# Reading an antibody interface on a helical target: a DUF2795 domain-containing protein

One arginine sits partway along a helix of the target and draws attention from three side chains of the antibody at once. Two tyrosines lie against it and a glutamate pairs with its charge. Most of this site has the same character: charged helices, with small nonpolar patches between them.

The target is a DUF2795 domain-containing protein from Actinomycetota. The binder is an antibody Fv, with a heavy chain (VH) and a light chain (VL), each numbered sequentially from its first residue. Every structure and every binding effect described here is a computer prediction; nothing was measured at the bench.

Target sequence: MALKVEELRDEYMDRLLDRITEVRYPSKELLDRAENLAYTPEQAERLVRYLIATVENARYPSHQLMDRVERILFGIPGR

Starting binder, VH and VL: VH: DVKLVESGGGLVKPGGSLKLSCAASGFTFDGPFMSWVRQTPEKRLEWVAIIYYGSGSKYYSDSVKGRFTISRDNAKNTLYLQMSSLKSEDTAMYYCTRGNGRGPALYIFGYWGQGTSVTVSS VL: DIQMTQSPASLSASVGETVTITCRASGNIYRELAWYQQKQGKSPQLLVYNAKRLEDGVPSRFSGSGSGTQYSLKINSLQPEDFGSYYCQHGYLSSVTFGGGTKLEIK

In silico complex, binder last:
């Protein structure tokens, strides 16, 4: 039972992260879910790599986007 | 429909210069970047340069840094590649490419032109 | 600096067969991988992105898989229009690398 649940969590996270990279403008809610549910280093790394690339492509990257990157990479709470 | 048409290729001697153009049509402003990718006579694909739509930042492969300049004219919907100090190793078919419009951060070459041929020979 | 090693370099197969092409990265690429098809005399065309997502219009007999450093493109029940060259590609920030290519020939 516990092994099956962990496999389903990994599959859900794969689909969530794939959706983030597929949609042009992922919602704040979608990004919040991904950030809160990423429980392995690789899942967090997939998310932050996408966010860094989005910042590089943005003319005016938002403070919210940069705060997200910093929370994941440096563990800065309260942002 | 997105359409990319390259031009400006030709035969040039080593040390020479050439300017490639890519006319884009059917283009929405949703693509995150445009790029040049070349294919050598040995059929290897090599990335040349990328220009981001948002930031306008430009990046080059190590093999062309300092010799090639990528630029774009948004009013004319045209991408350019200014090549100088050309070498025989630059002989290739040069493709204009664009991101596939799905996510702004991924280097996915979703649209390709037909290519323009550059031959660098004595 | 990620290196992409693609194999095999060439492959002969018959219509109706299933083939697999592989691509190995020198380090974790986090499923940031695309596959391209190039038919003779034509420009490359995107088949797969994010390692396993089919581009619109690509037949379902194509499938991509893999994670970490190991990735594959599988073509089930080969059709005559599937013969040509295939390339994998990784890209992140200012780093873009293509595999060496696989020429898929009939028979």

That arginine is the target's R49. In the starting model, VL Y30 and Y92 lie against it and VL E32 forms a salt bridge with it. Nearby, VL L93 covers the target's I52 and A53, while VH A105 touches Y50, A53 and T54. On the neighbouring helix, VL R31 and R53 pair with the acids D14, D18 and E22. VH D30 meets R24, and the second VH loop reaches E56 and N57.

Each candidate below changes the parent, meaning the best design so far.

## VL Y30 and the helix around R49

The first candidate combines VH G103→L with VL Y30→R. What this variant does to binding, relative to the parent, is predicted to be a large reduction. In the parent, Y30 lies across the target's E42, E45, R46 and R49 and hydrogen-bonds to E45, while G103 only grazes T21, E22 and V23. The variant has no reliably modelled pose, so its new contacts can't be read. One plausible factor is that R30 brings positive charge towards R46 and R49, but L103 changed too. The parent stays.

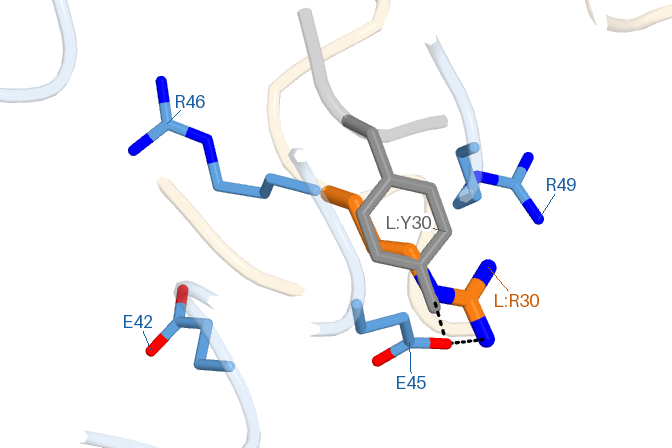
VL Y30→R beside the target's E42, E45, R46 and R49, with the old side chain gray, the new one orange and the target's residues blue. Only one of the repeated predictions is pictured each time, with dashes for its possible hydrogen bonds; the text counts only contacts that most of the models share.

The next candidate keeps VL Y30→R but pairs it with VL K52→R. With these changes, the binder is predicted to bind the target less tightly. This time the pose is readable. R30 trades the tyrosine's hydrogen bond to E45 for a salt bridge, yet sits near the like charge of R49. R52 gains a salt bridge with E11 but comes close to R15. Elsewhere, VL R31 loses its salt bridge with D18 and VL L93 loses I52. The new charge pairs probably don't repay those losses. The parent stays.

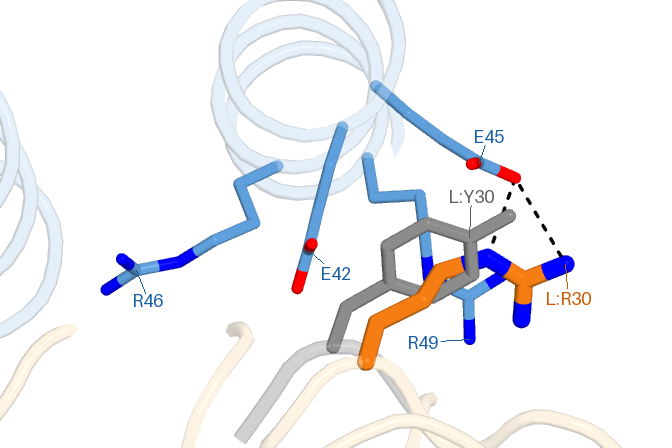
VL Y30→R in the second candidate, with the target's E42, E45, R46 and R49.

## The first VH loop and R24

Now VH G31→P joins VL R53→S. With both, predicted binding improves. P31 touches the target's R24 as lightly as G31 did. S53 replaces a salt bridge to E22 with a hydrogen bond, and the backbone hydrogen bond from VH G101 to R24 disappears. None of this explains the gain, and the two changes can't be separated. Both are carried forward, so the parent now has P31 and S53.

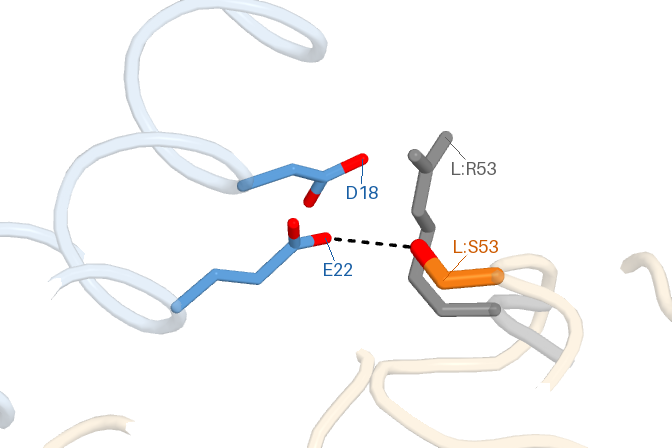
VL R53→S near the target's D18 and E22.

Next come VH F29→S and VH S57→W. This pair vs. the parent: predicted weaker. F29 had a slight contact with R24, and S29 has no steady contact at all. W57, despite its size, touches E56 no more than S57 did. VH P32 does settle against R24. The small polar S29 may support the loop less well than the aromatic ring, though W57 could equally carry the cost. Neither change is kept.

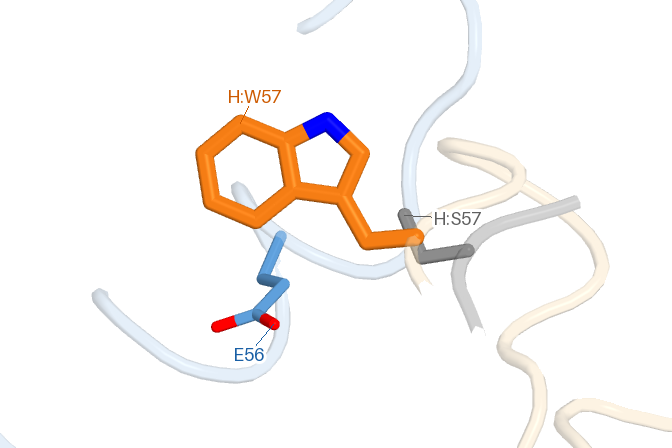
VH S57→W near the target's E56.

## The second VH loop and the end of the helix

The next candidate carries VH G54→W and VH A105→M. If I had to sum up the predicted effect of this pair in a word, it'd be worse. W54 covers the target's A58 and R59, where G54 had only brushed N57 and R59. M105 reaches T21 and Y50, where the parent's A105 had no steady contact. Against those gains, VL R31 loses its salt bridge with D14. That lost charge pair may contribute, but the contacts don't settle the matter. The parent stays.

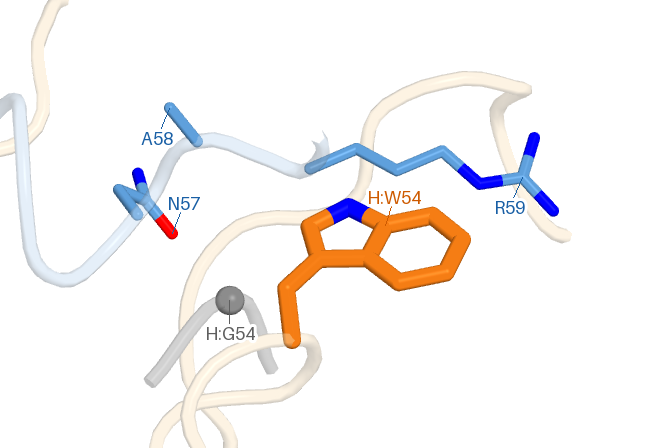
VH G54→W near the target's N57, A58 and R59, with the old binder laid onto the new pose.

Three VH changes follow: P31→F, Y52→W and Y107→M. In our computational screen, this trio was predicted to weaken binding. F31 lies more fully against R24 than P31 did, and W52 covers E56 and N57, which Y52 wasn't steadily touching in this parent. M107 makes no steady contact, like the tyrosine before it. The contacts listed grow, so they don't explain the loss. The trio is dropped.

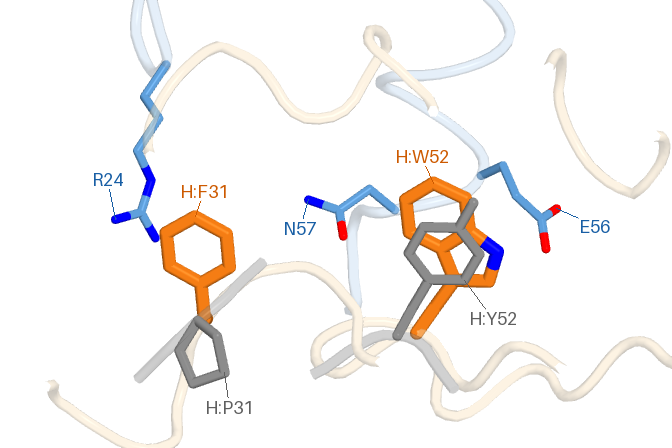
VH Y52→W and VH P31→F, with the target's R24, E56 and N57.

The second VH loop changes again with VH S55→G, alongside VH L106→I. What this variant does to binding, relative to the parent, is predicted to be a reduction. S55 lightly touches E56, N57 and A58; G55 has no steady contact. L106 has none in this parent, and neither does I106. Glycine has no side chain to offer the target, which may matter here, but the isoleucine can't be ruled out as a cause. The parent keeps S55 and L106.

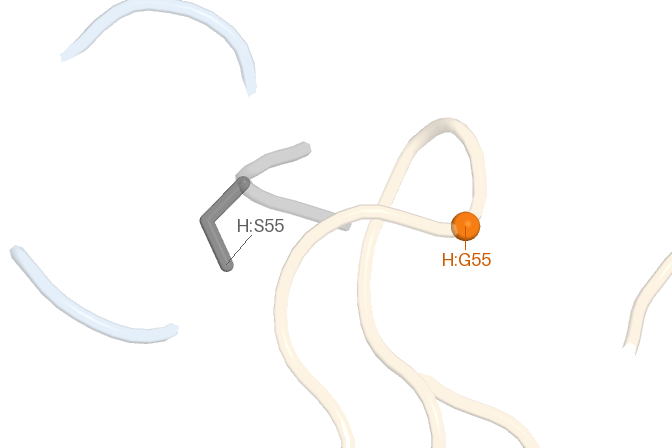
VH S55→G, with the old binder laid onto the new pose and no target residue close enough to be drawn.

## The VL loops and the charged helices

A different basic residue now comes to VL position 30: Y30→K, together with VH G101→R. With these changes, the binder is predicted to bind the target much less tightly. Y30 had its broad contact with E42, E45, R46 and R49, plus the hydrogen bond to E45; G101 merely touched R24. No trustworthy pose comes out for the variant. Both new side chains bring positive charge towards target arginines, a likely source of repulsion. The parent stays.

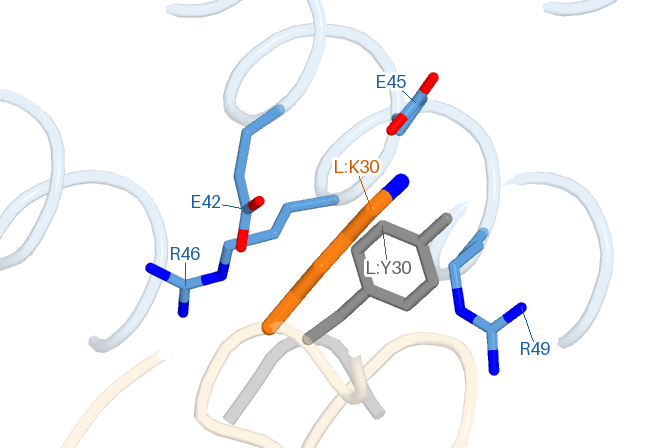
VL Y30→K near the target's E42, E45, R46 and R49, with the variant laid onto the earlier design's pose.

The next candidate makes three changes: VH Y59→F, VH L106→F and VL Y92→D. With them, predicted binding weakens greatly. In the parent, Y92 lies against R49 and its side chain hydrogen-bonds to that residue's backbone. Y59 brushes E56, and L106 has no steady contact. The variant's pose is too uncertain to interpret. D92 has a charge that could attract R49, but it gives up the aromatic surface, which may matter more. All three changes are dropped.

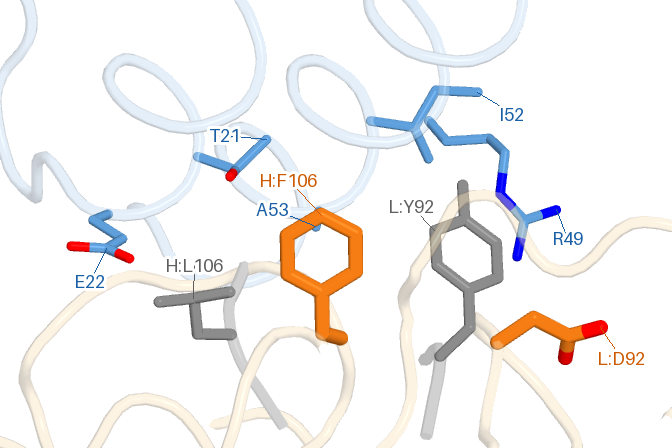
VH L106→F and VL Y92→D, with the target's T21, E22, R49, I52 and A53.

Now VL N50→R and VL K52→E change together. This pair vs. the parent: predicted far weaker. N50 hydrogen-bonds to T21, and K52 sits lightly by the acids D14 and D18. The model can't place the variant with any confidence. E52 would put negative charge near those acids, so repulsion is a reasonable inference, though R50 may also do harm. Neither change is kept.

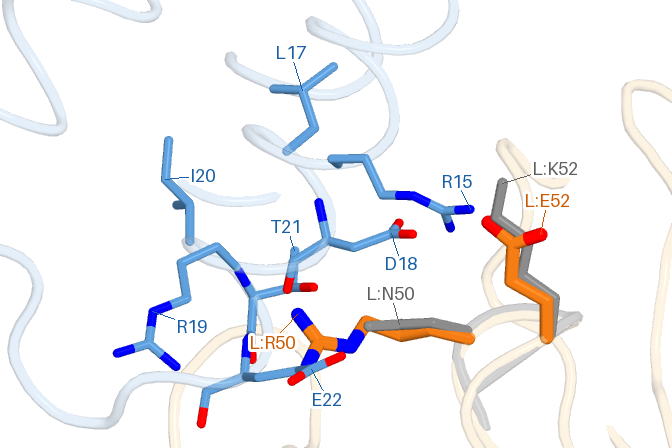
VL N50→R and VL K52→E near the target's R15, L17, D18, R19, I20, T21 and E22, with the variant laid onto the earlier design's pose.

VL position 92 changes again, to Y92→K, with VH D30→N. If I had to sum up the predicted effect in a word, it'd be worse, and by a wide margin. Y92 has the same contacts with R49 as before, and D30 lightly touches R24. Again, the variant lacks a dependable pose. K92 would replace an aromatic ring with a positive charge beside an arginine, a likely mismatch, but D30→N also removes a negative charge near R24. The parent stays.

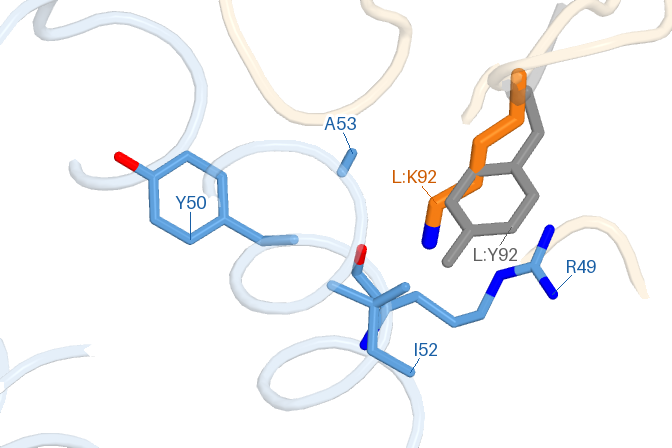
VL Y92→K near the target's R49, Y50, I52 and A53, with the variant laid onto the earlier design's pose.

## Both chains along the helix from E42 to A58

The next candidate pairs VH Y52→F with VL N28→W. In our computational screen, this pair was predicted to strengthen binding. F52 now rests against N57, where Y52 had no steady contact. W28 gives up the asparagine's hydrogen bond to E42 and covers that residue instead. VH A105 also settles against A53. The added contact surface may account for the gain, without showing which change matters more. Both are carried forward.

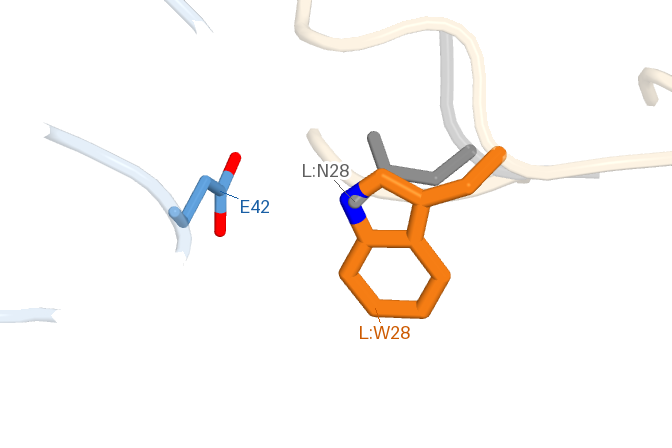
VL N28→W beside the target's E42.

Three changes come next: VH S55→N, VL S53→R, which restores the starting arginine, and VL Y92→W. What this variant does to binding, relative to the parent, is predicted to be an improvement. N55's side chain hydrogen-bonds to the backbone of E56 and A58. R53 forms salt bridges with E11 and D18, despite lying near R15. W92 keeps the tyrosine's contacts with R49 and extends to I52. VL N50 gains contact with D18, and VL K52 gains a salt bridge with E11. More charge pairing and a larger aromatic surface plausibly help, but the credit is shared. All three are carried forward.

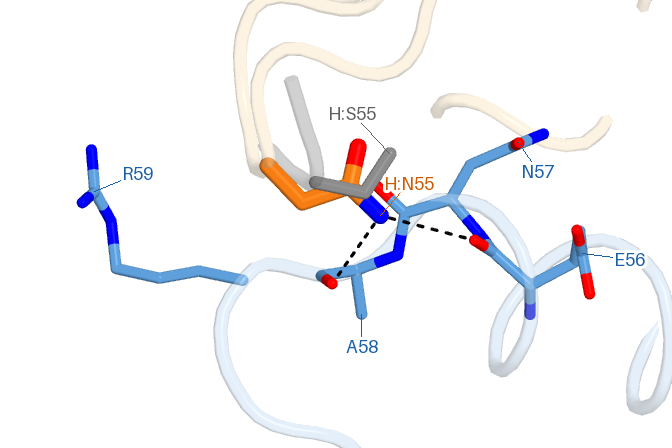
VH S55→N near the target's E56, N57, A58 and R59.

## The centre of the site, from E22 to T54

VH G54→V now comes with VL Y49→I. With these changes, the binder is predicted to bind the target much less tightly. V54 keeps the backbone hydrogen bond to R59 and adds side-chain contact with it. I49 still lies against E22 but loses the tyrosine's hydrogen bond. VH A105 loses T54, VL R31 loses its contact with R46, and VL N50 loses its hydrogen bond to D18. The lost polar contacts may contribute, though neither change is isolated. The parent stays.

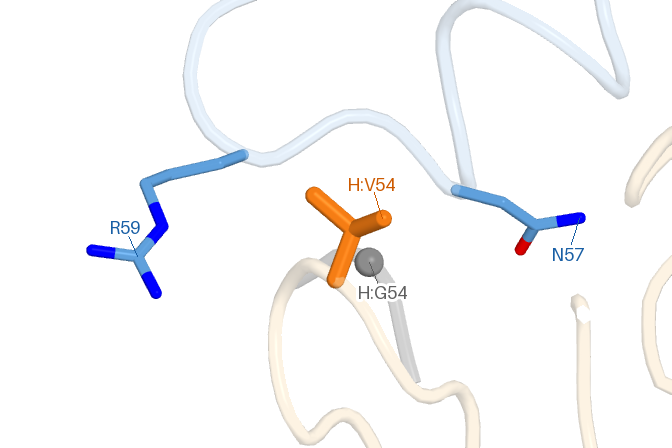
VH G54→V near the target's N57 and R59.

The next candidate has VH A105→D, VH L106→N and VL W92→Y. With all three, predicted binding weakens greatly. A105 had rested against Y50, A53 and T54; D105 only skims A53 and N57. N106 keeps just a trace of L106's contact with T21. Y92 still holds R49 but no longer reaches I52. VH N55 and VL N50 also lose hydrogen bonds. Putting polar side chains where nonpolar ones sat is a likely part of the cost. None of the changes is kept.

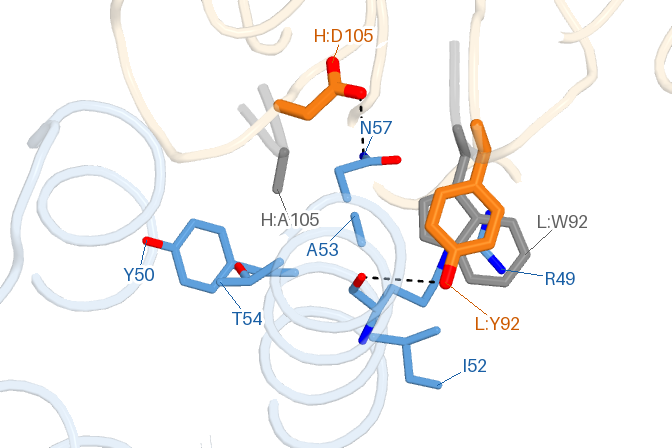
VL W92→Y and VH A105→D, with the target's R49, Y50, I52, A53, T54 and N57.

Another candidate changes VH D30→E, VH R102→V and VL Y30→L. This trio vs. the parent: predicted far weaker. E30 keeps the backbone hydrogen bond to R24, V102 still lies against E22, and L30 touches E42 and R46 as well as E45 and R49. VH A105 loses T54, though VH P104 gains it, and VL R31 and N50 each lose a contact. These modest shifts don't explain so large a drop. One possibility is that V102 gives up a positive charge beside E22. The parent stays.

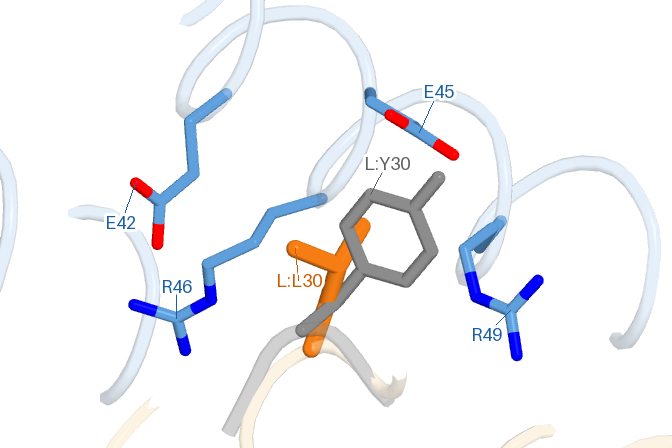
VL Y30→L near the target's E42, E45, R46 and R49.

## The whole interface

The best design is therefore the parent that already carried VH P31, F52 and N55 with VL W28, R53 and W92. It is predicted to bind far better than the starting design, and its modelled interface is held with moderate confidence.

Final binder, VH and VL: VH: DVKLVESGGGLVKPGGSLKLSCAASGFTFDPPFMSWVRQTPEKRLEWVAIIFYGNGSKYYSDSVKGRFTISRDNAKNTLYLQMSSLKSEDTAMYYCTRGNGRGPALYIFGYWGQGTSVTVSS VL: DIQMTQSPASLSASVGETVTITCRASGWIYRELAWYQQKQGKSPQLLVYNAKRLEDGVPSRFSGSGSGTQYSLKINSLQPEDFGSYYCQHGWLSSVTFGGGTKLEIK

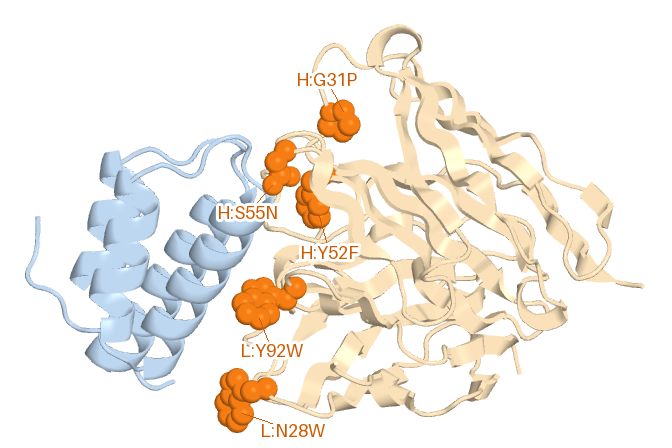
The whole final complex, with the target pale blue, the binder pale orange and the side chains that differ from the start shown as orange spheres.

## What this target wants from a binder

Around R49, the predictions favor aromatic side chains. VL 92 does best as tryptophan, while aspartate and lysine appear only in much weaker candidates. VL 30 is best left as tyrosine: arginine, lysine and leucine all accompany losses, though never alone. VL E32 supplies the matching negative charge.

Along the acidic stretch of E11, D14, D18 and E22, the predictions favor positive charge from VL R31, K52 and R53. Avoid an acid at VL 52. Position 53 is more forgiving, since serine and arginine each feature in an improvement. VL Y49 and N50 add polar contacts here, and replacing either coincides with a large loss.

Near Y50, A53 and T54, keep VH A105 small and nonpolar, with leucine beside it at 106. Every substitution tried at either position accompanies a loss. At the end of the helix, the best design uses VH F52 and N55, with G54 left as glycine; bulkier residues at 54 do poorly in mixed candidates.

Most changes were tested in company, so these are preferences, not proofs. The broadest caution is that extra contact alone doesn't guarantee better predicted binding: charge and polarity have to suit the neighbours too.